# Shaping a minibinder against a phage tail assembly chaperone

The binder covers a mostly helical surface on its target, where nonpolar side chains lie between polar groups and exposed backbone. That target is phage tail assembly chaperone protein, E, or 41 or 14, from Hyphomicrobiales, possibly just one domain of it.

Target sequence: MTDTAIVAKLSRSYTVAGNEVDSISFRVPKLADLLDVERAAIVAGIQGSHGMTALMIAQLSDATMSEIGEFSMADYATCDRAISPFMKTAEGGGGG

Starting minibinder, 94 residues: SARAEALFSPDREVRQGALRRTRESYRDPEELRRLMREFGEEVRRRKASDLEELFFLADAAKGIAALLSAQEKGDRERFERTVDKLEEVLARRA

Predicted starting complex, target first:
Amino acid sequence: MTDTAIVAKLSRSYTVAGNEVDSISFRVPKLADLLDVERAAIVAGIQGSHGMTALMIAQLSDATMSEIGEFSMADYATCDRAISPFMKTAEGGGGG
Amino acid sequence: SARAEALFSPDREVRQGALRRTRESYRDPEELRRLMREFGEEVRRRKASDLEELFFLADAAKGIAALLSAQEKGDRERFERTVDKLEEVLARRA
């Protein structure tokens, strides 16, 4: 039972931050993370939900946008699903 | 602008000059914001021609946003780490 980590298990290995990994760990998001992503999106001229999601995946992990761009659609979706519950004001989960 | 273009130069010494100016602007919020605006305009002006360039420019934009955030919070240590991370991003494309 993992009650403290946000982890996406990937279908294959990728290079992230110079390491071969088959999972991505995420920080628990704060409002400040979203505001930083929104600023970055404005600077980059990025529009659309996938661009915003990719920026958020990069914000919360060690992966760059360039590295995330190499993920299969299935692995990208796995990352999105892993962080989505924590991006909403859903009821806090206890250990369990 | 020429100083914003320097940030994206394939020449490490030229990029380091732009990053040094960025570090020097930490204590001058108006100048930092002006410099970061110029960097953002340069990112948008480059108009990525393929996905690799788009992702590179997005990573640079993320660095710019993080520098502004760190300075706004008065977090000098995070600001310096963010400049280092931005250089890593820029160097990979060079």

The binder's fourth helix supplies most of the contacts, with help from its third. All structures and binding effects here come from computation, not measurement. Each round applies changes to the baseline, meaning the best design so far, and is judged against it. Changes always refer to binder residues.

## Along the fourth helix

Q: Would discarding Phe55Tyr mean missing a better predicted binder?

A: No, predicted binding declines, so it is dropped. Binder Phe55 rests against target Met65 and Gly69, whereas the tyrosine variant cannot be placed reliably. The added hydroxyl may be hard to accommodate on this nonpolar patch.

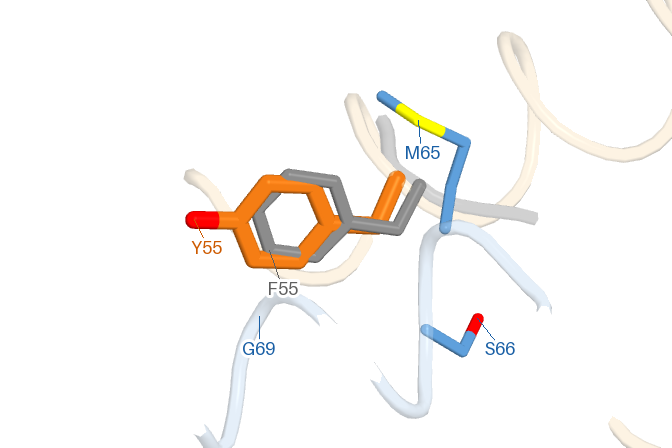
Phe55Tyr, with the old side chain in gray, the new one in orange, and target Met65, Ser66 and Gly69 in blue. These views use one predicted model apiece and draw its polar contacts as dashes; the description keeps to bonds found in a majority of the models.

Q: Is the binder predicted to bind better with Asp59Phe?

A: No, far worse. Binder Asp59 touches target Thr64 and Met65, and hydrogen-bonds to the backbone of target Met65 and Ser66 and to that serine's side chain. A phenyl ring cannot make these bonds, which probably explains why no dependable binding arrangement emerges.

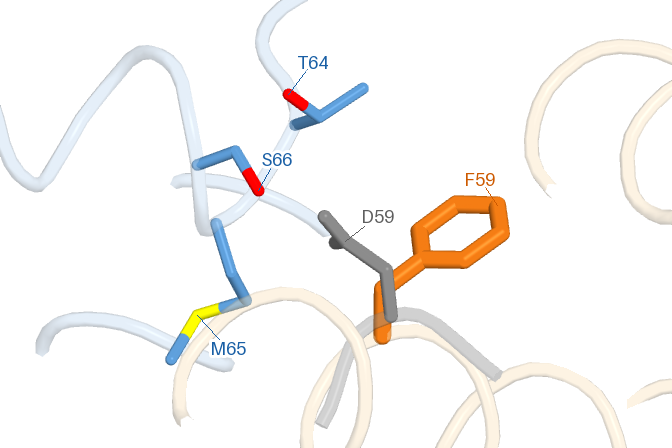
Asp59Phe, overlaid on the earlier design's pose, beside target Thr64, Met65 and Ser66.

Q: Is the joint effect of Leu68Phe, Glu72Tyr and Arg92Phe on predicted affinity positive, negative or null?

A: Negative. Binder Leu68 lies against target Arg39, with which binder Glu72 forms a salt bridge, while binder Arg92, in the fifth helix, only grazes the target. The variant's placement is uncertain. Losing the charge pair is a plausible cause, but no change is tested separately.

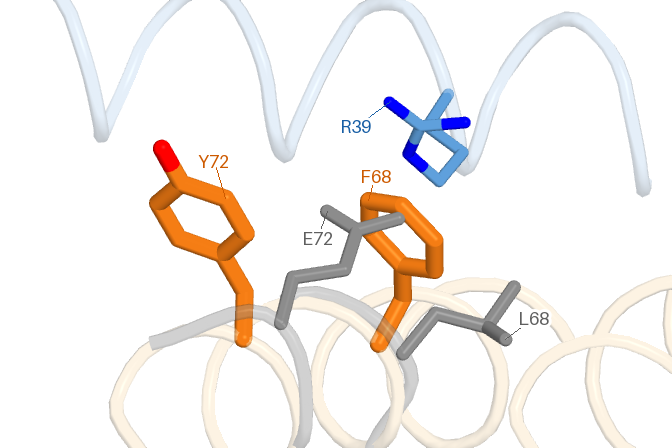
Leu68Phe and Glu72Tyr beside target Arg39.

Q: If we make Ala61Leu, do we lose predicted affinity?

A: Yes, it falls sharply. The methyl group of binder Ala61 nestles against target Val43 and Ala44, and with leucine no convincing complex forms. There is probably too little room here for a larger side chain.

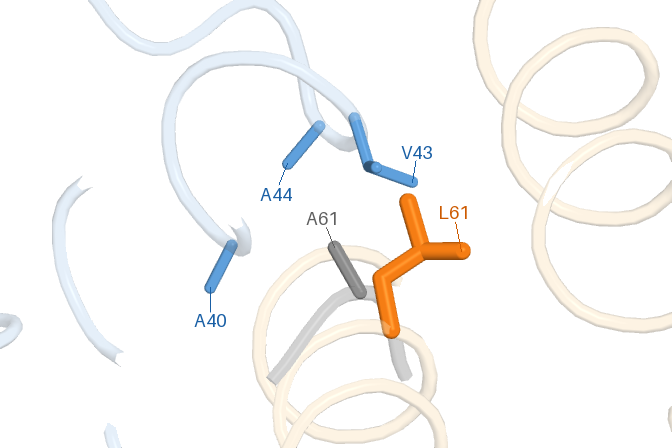
Ala61Leu beside target Ala40, Val43 and Ala44.

Q: Would passing over the combination of Arg44His, Ala58Pro and Leu68Phe cost us a better predicted binder?

A: No, computed binding weakens. Binder Arg44, in the third helix, hydrogen-bonds to the backbone of target Ile42 and Val43, while binder Ala58 and Leu68 touch target Met65 and Arg39, respectively. The variant has no trustworthy pose. Proline may distort the fourth helix and histidine may lack arginine's reach, though their effects cannot be separated.

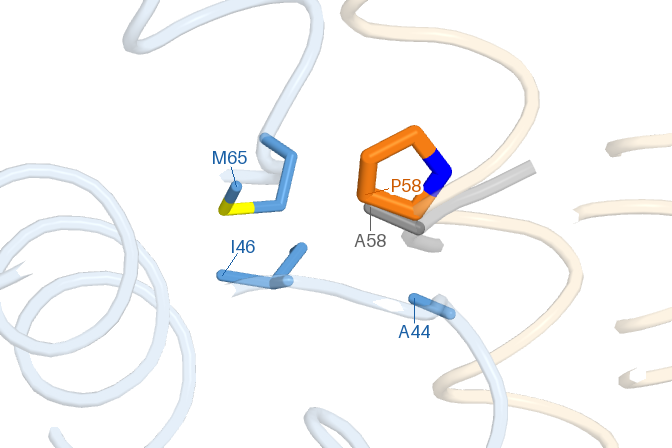
Ala58Pro beside target Ala44, Ile46 and Met65.

## Around target Met65

Q: Does Phe55Leu give better modelled binding?

A: No, about the same, and the starting design remains the baseline. Leucine keeps the contact with target Met65 but gives up target Gly69. This suggests that nonpolar contact with the methionine matters more than an aromatic ring.

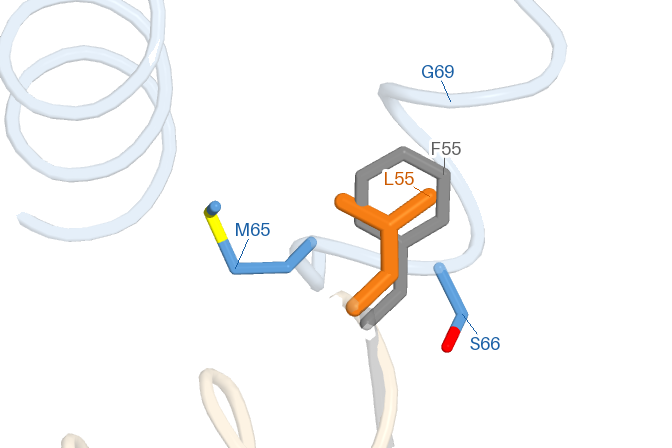
Phe55Leu beside target Met65, Ser66 and Gly69.

Q: Is the effect of Lys62Arg on computed affinity positive, negative or null?

A: Positive, and it enters the baseline. Binder Lys62, midway along the fourth helix, touches target Ala58. Arginine keeps that contact, reaches target Ala40 and Leu55, and hydrogen-bonds to the backbone of target Ala58. The charge is unchanged, so its greater length and broad hydrogen-bonding tip probably account for the gain.

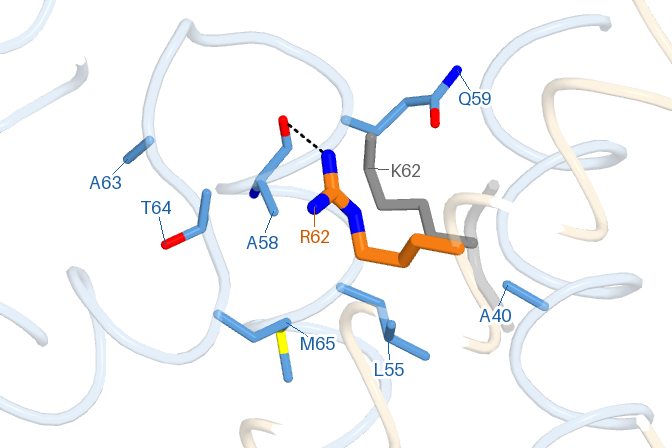
Lys62Arg among target residues including Ala40, Leu55 and Ala58.

Q: If we make Ala58Leu, is affinity expected to drop?

A: Yes, it drops. Leucine retains alanine's contact with target Met65 and adds target Ile46. However, binder Asp59 loses its bond to the side chain of target Ser66, and binder Leu68 and Glu72 both let go of target Arg39. The extra bulk seems to disturb the seating of the helix.

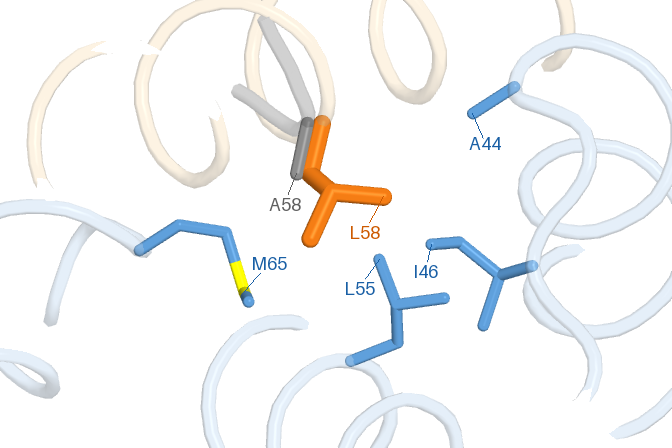
Ala58Leu beside target Ala44, Ile46, Leu55 and Met65.

## The contact face and the helices behind it

Q: Would setting aside Leu32Phe with Ala60Val mean missing a better predicted binder?

A: Yes, modelled binding improves, and both join the baseline. Binder positions 32 and 60, in the third and fourth helices, make no consistent target contact before or after. Larger nonpolar side chains might firm up the binder's interior, but the contacts do not explain the gain.

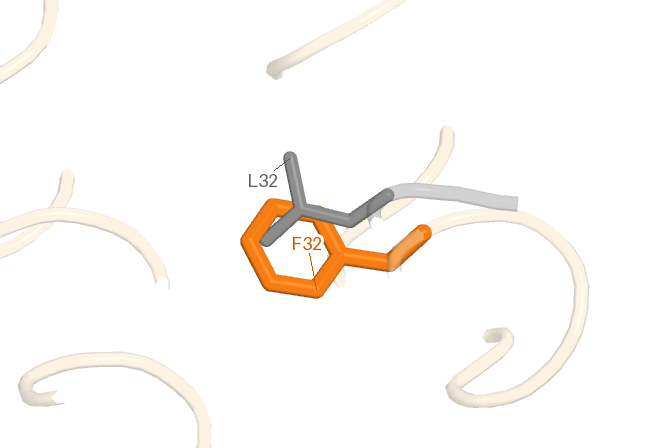
Leu32Phe, with no target residue near enough to draw.

Q: Is binding predicted to improve with Arg44Leu and Arg62Asn together?

A: No, it is far worse. Binder Leu44 still touches target Val43 but loses arginine's bond to its backbone. Binder Asn62 trades the backbone bond to target Ala58 for bonds to target Gln59 and the backbone of target Leu55. Despite new packing elsewhere, binder Asp59 loses its bonds to target Ser66. Either change could be responsible.

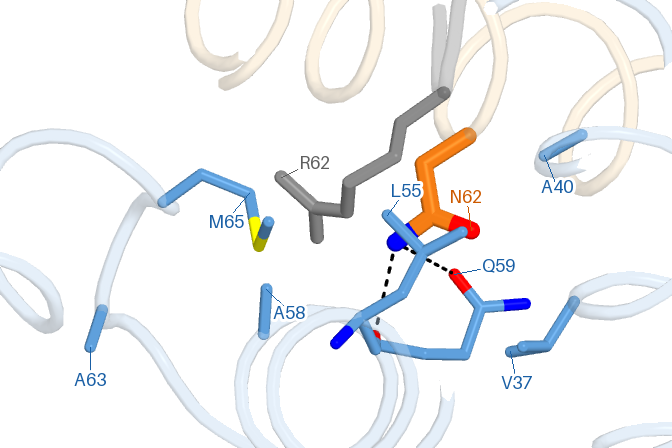
Arg62Asn among target residues including Ala40, Leu55, Ala58 and Gln59.

Q: Do Gly17Ala, Phe56Arg and Asp84Glu together have a positive, negative or null effect on predicted affinity?

A: Roughly null, so the baseline stands. Binder positions 17 and 84 have no lasting target contact, and position 56 only brushes target Ser66 with either side chain. Binder Arg62 picks up a contact with target Met65, without evident benefit.

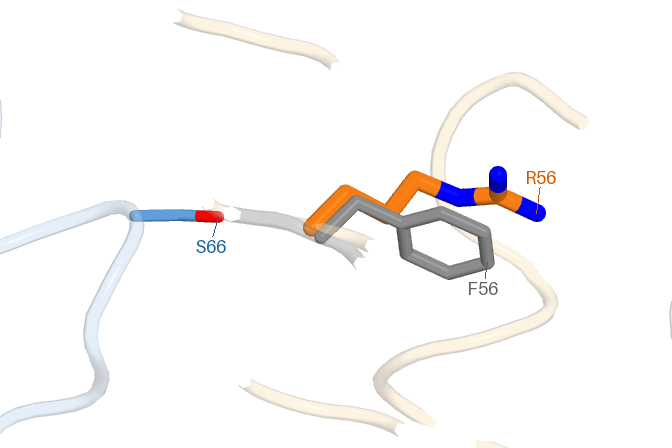
Phe56Arg beside target Ser66.

Q: Does making Phe55His cost computed affinity?

A: Yes, a great deal. Histidine still meets target Met65 but not Gly69, and binder Ser69 loses its hydrogen bond to target Asp36. Since leucine also gives up that glycine and is tolerated, histidine's polarity is the likelier problem, in keeping with the tyrosine result.

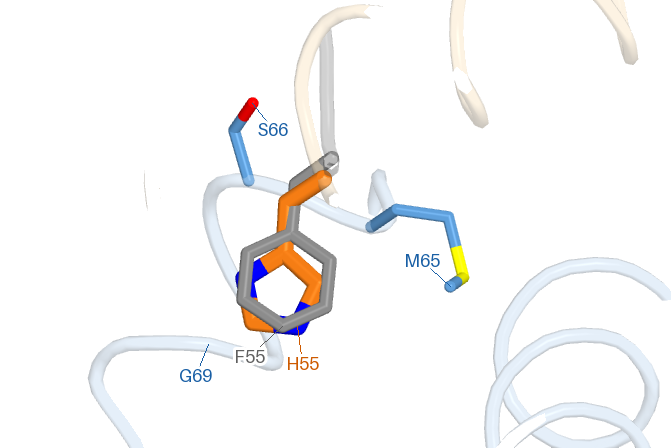
Phe55His beside target Met65, Ser66 and Gly69.

Q: If we leave out Leu7Tyr, do we miss a better predicted binder?

A: Yes, it is predicted to bind better and is carried forward. Neither leucine nor tyrosine at this site in the binder's first helix holds a contact with the target, so the interface offers no explanation.

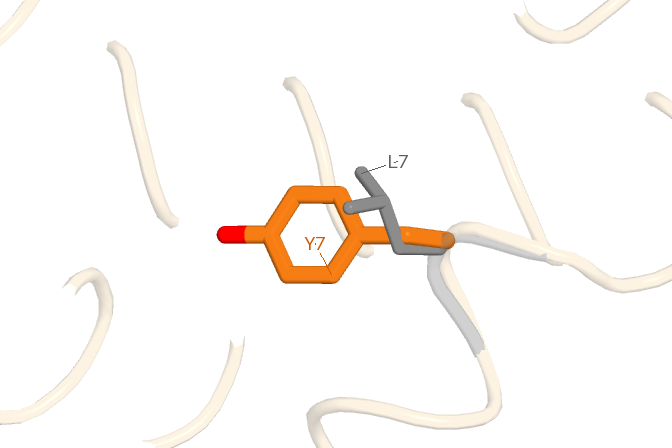
Leu7Tyr, with no target residue close enough to show.

Q: Does the modelled binder bind better with Val14Ala?

A: No, about the same, and the change is not kept. This position in the binder's second helix has no regular target partner in either form, which fits the lack of effect.

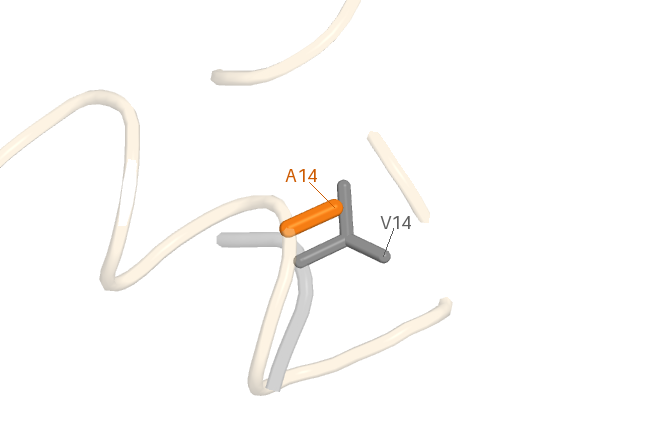
Val14Ala, with no target residue within drawing range.

## Around target Val43, Ile46 and Leu55

Q: Is the predicted effect of combining Thr22Val, Ala58Leu and Asp84Glu positive, negative or null?

A: Negative. Binder positions 22 and 84 make no persistent target contact, while binder Leu58 again adds target Ile46 to Met65. Binder Arg44 and Arg62 also gain contacts, so more contacts need not mean better predicted binding. Ala58Leu is the main suspect, given its earlier result alone.

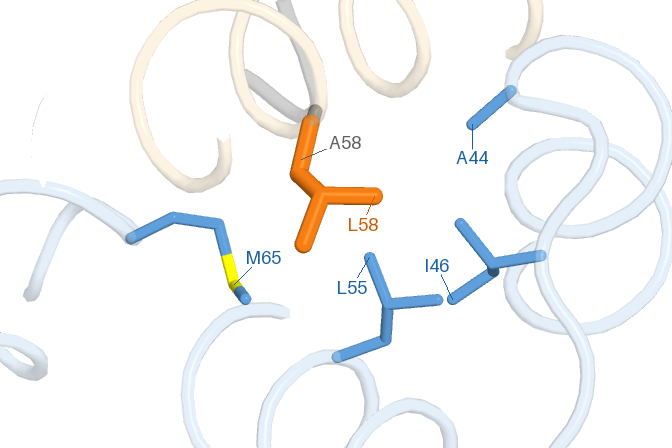
Ala58Leu with target Ala44, Ile46, Leu55 and Met65.

Q: If we make Leu51Pro, Ile64Val and Glu88Arg, do we lose predicted affinity?

A: No, we gain it, and all three enter the baseline. Binder Val64 touches target Val43 as isoleucine does, while binder positions 51, in a loop, and 88, in the fifth helix, have no steady target partner. Binder Arg44 gains a backbone bond to target Val43 and contacts with target Ala44 and Gly45. The third helix may settle more snugly, but no single change can take the credit.

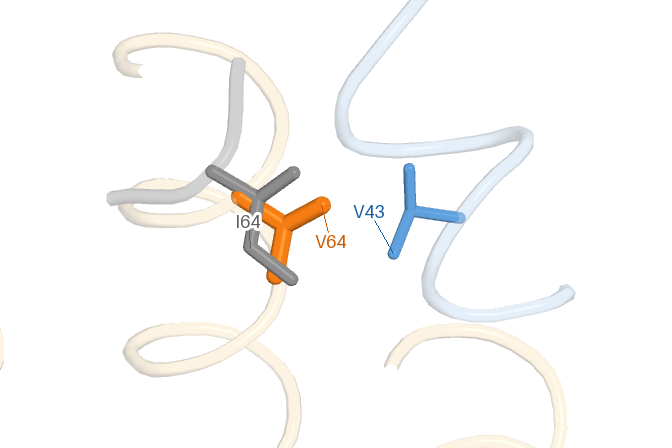
Ile64Val beside target Val43.

Q: Would rejecting Arg62Asn, made alone, mean missing a better predicted binder?

A: No, predicted binding declines steeply. Asparagine touches target Ala40, Leu55 and Gln59, and bonds to the backbone of target Leu55 instead of Ala58. The binder shifts, and its Arg44 loses the backbone bonds to target Ile42 and Val43. The shorter side chain probably draws the binder out of position, and could explain much of the loss in the round that pairs it with Arg44Leu.

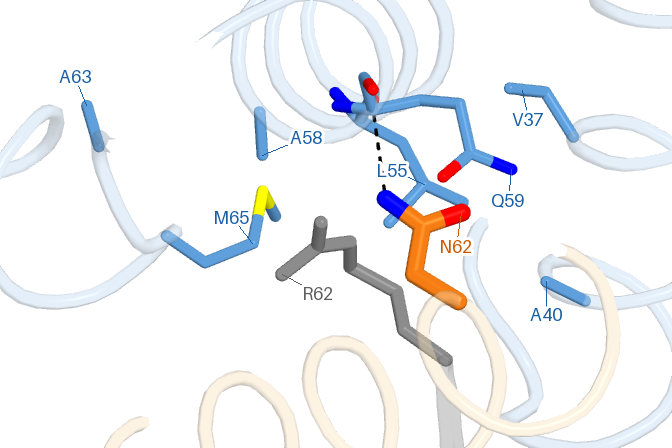
Arg62Asn with target residues including Ala40, Leu55, Ala58 and Gln59.

## The whole interface

The best design carries Leu7Tyr, Leu32Phe, Leu51Pro, Ala60Val, Lys62Arg, Ile64Val and Glu88Arg. It is predicted to bind far better than the start, and its interface is modelled with confidence.

Final sequence: SARAEAYFSPDREVRQGALRRTRESYRDPEEFRRLMREFGEEVRRRKASDPEELFFLADVARGVAALLSAQEKGDRERFERTVDKLERVLARRA

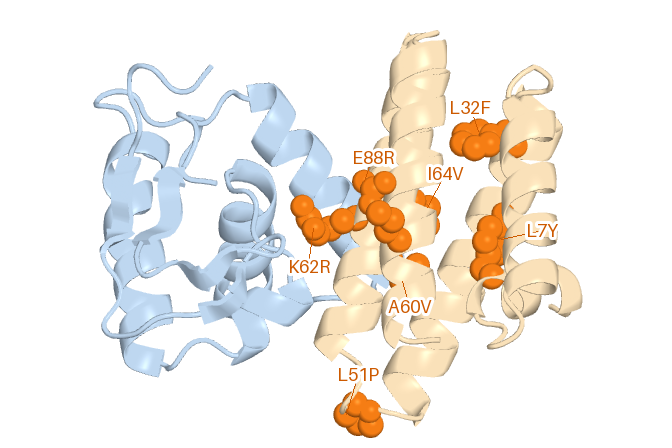
The final complex, with the target in pale blue, the binder in pale orange and side chains that differ from the start as orange spheres.

The predictions favor polar side chains that reach the target's backbone: binder Asp59 for target Met65 and Ser66, and binder Arg62 for target Ala58. Keeping binder Arg44 against target Ile42 and Val43, and binder Leu68 and Glu72 against target Arg39, also looks favorable, although these are only changed in groups.

Between these anchors, the predictions favor alanine at binder positions 58 and 61, and a nonpolar phenylalanine or leucine at position 55 against target Met65. Valine at binder position 64 suffices to touch target Val43. Positions away from the interface can help too, for reasons the contacts leave open.

What the predictions disfavor in the binder is extra bulk at 58 or 61, a polar ring at 55, a nonpolar ring in place of Asp59, and a short side chain such as asparagine at 62.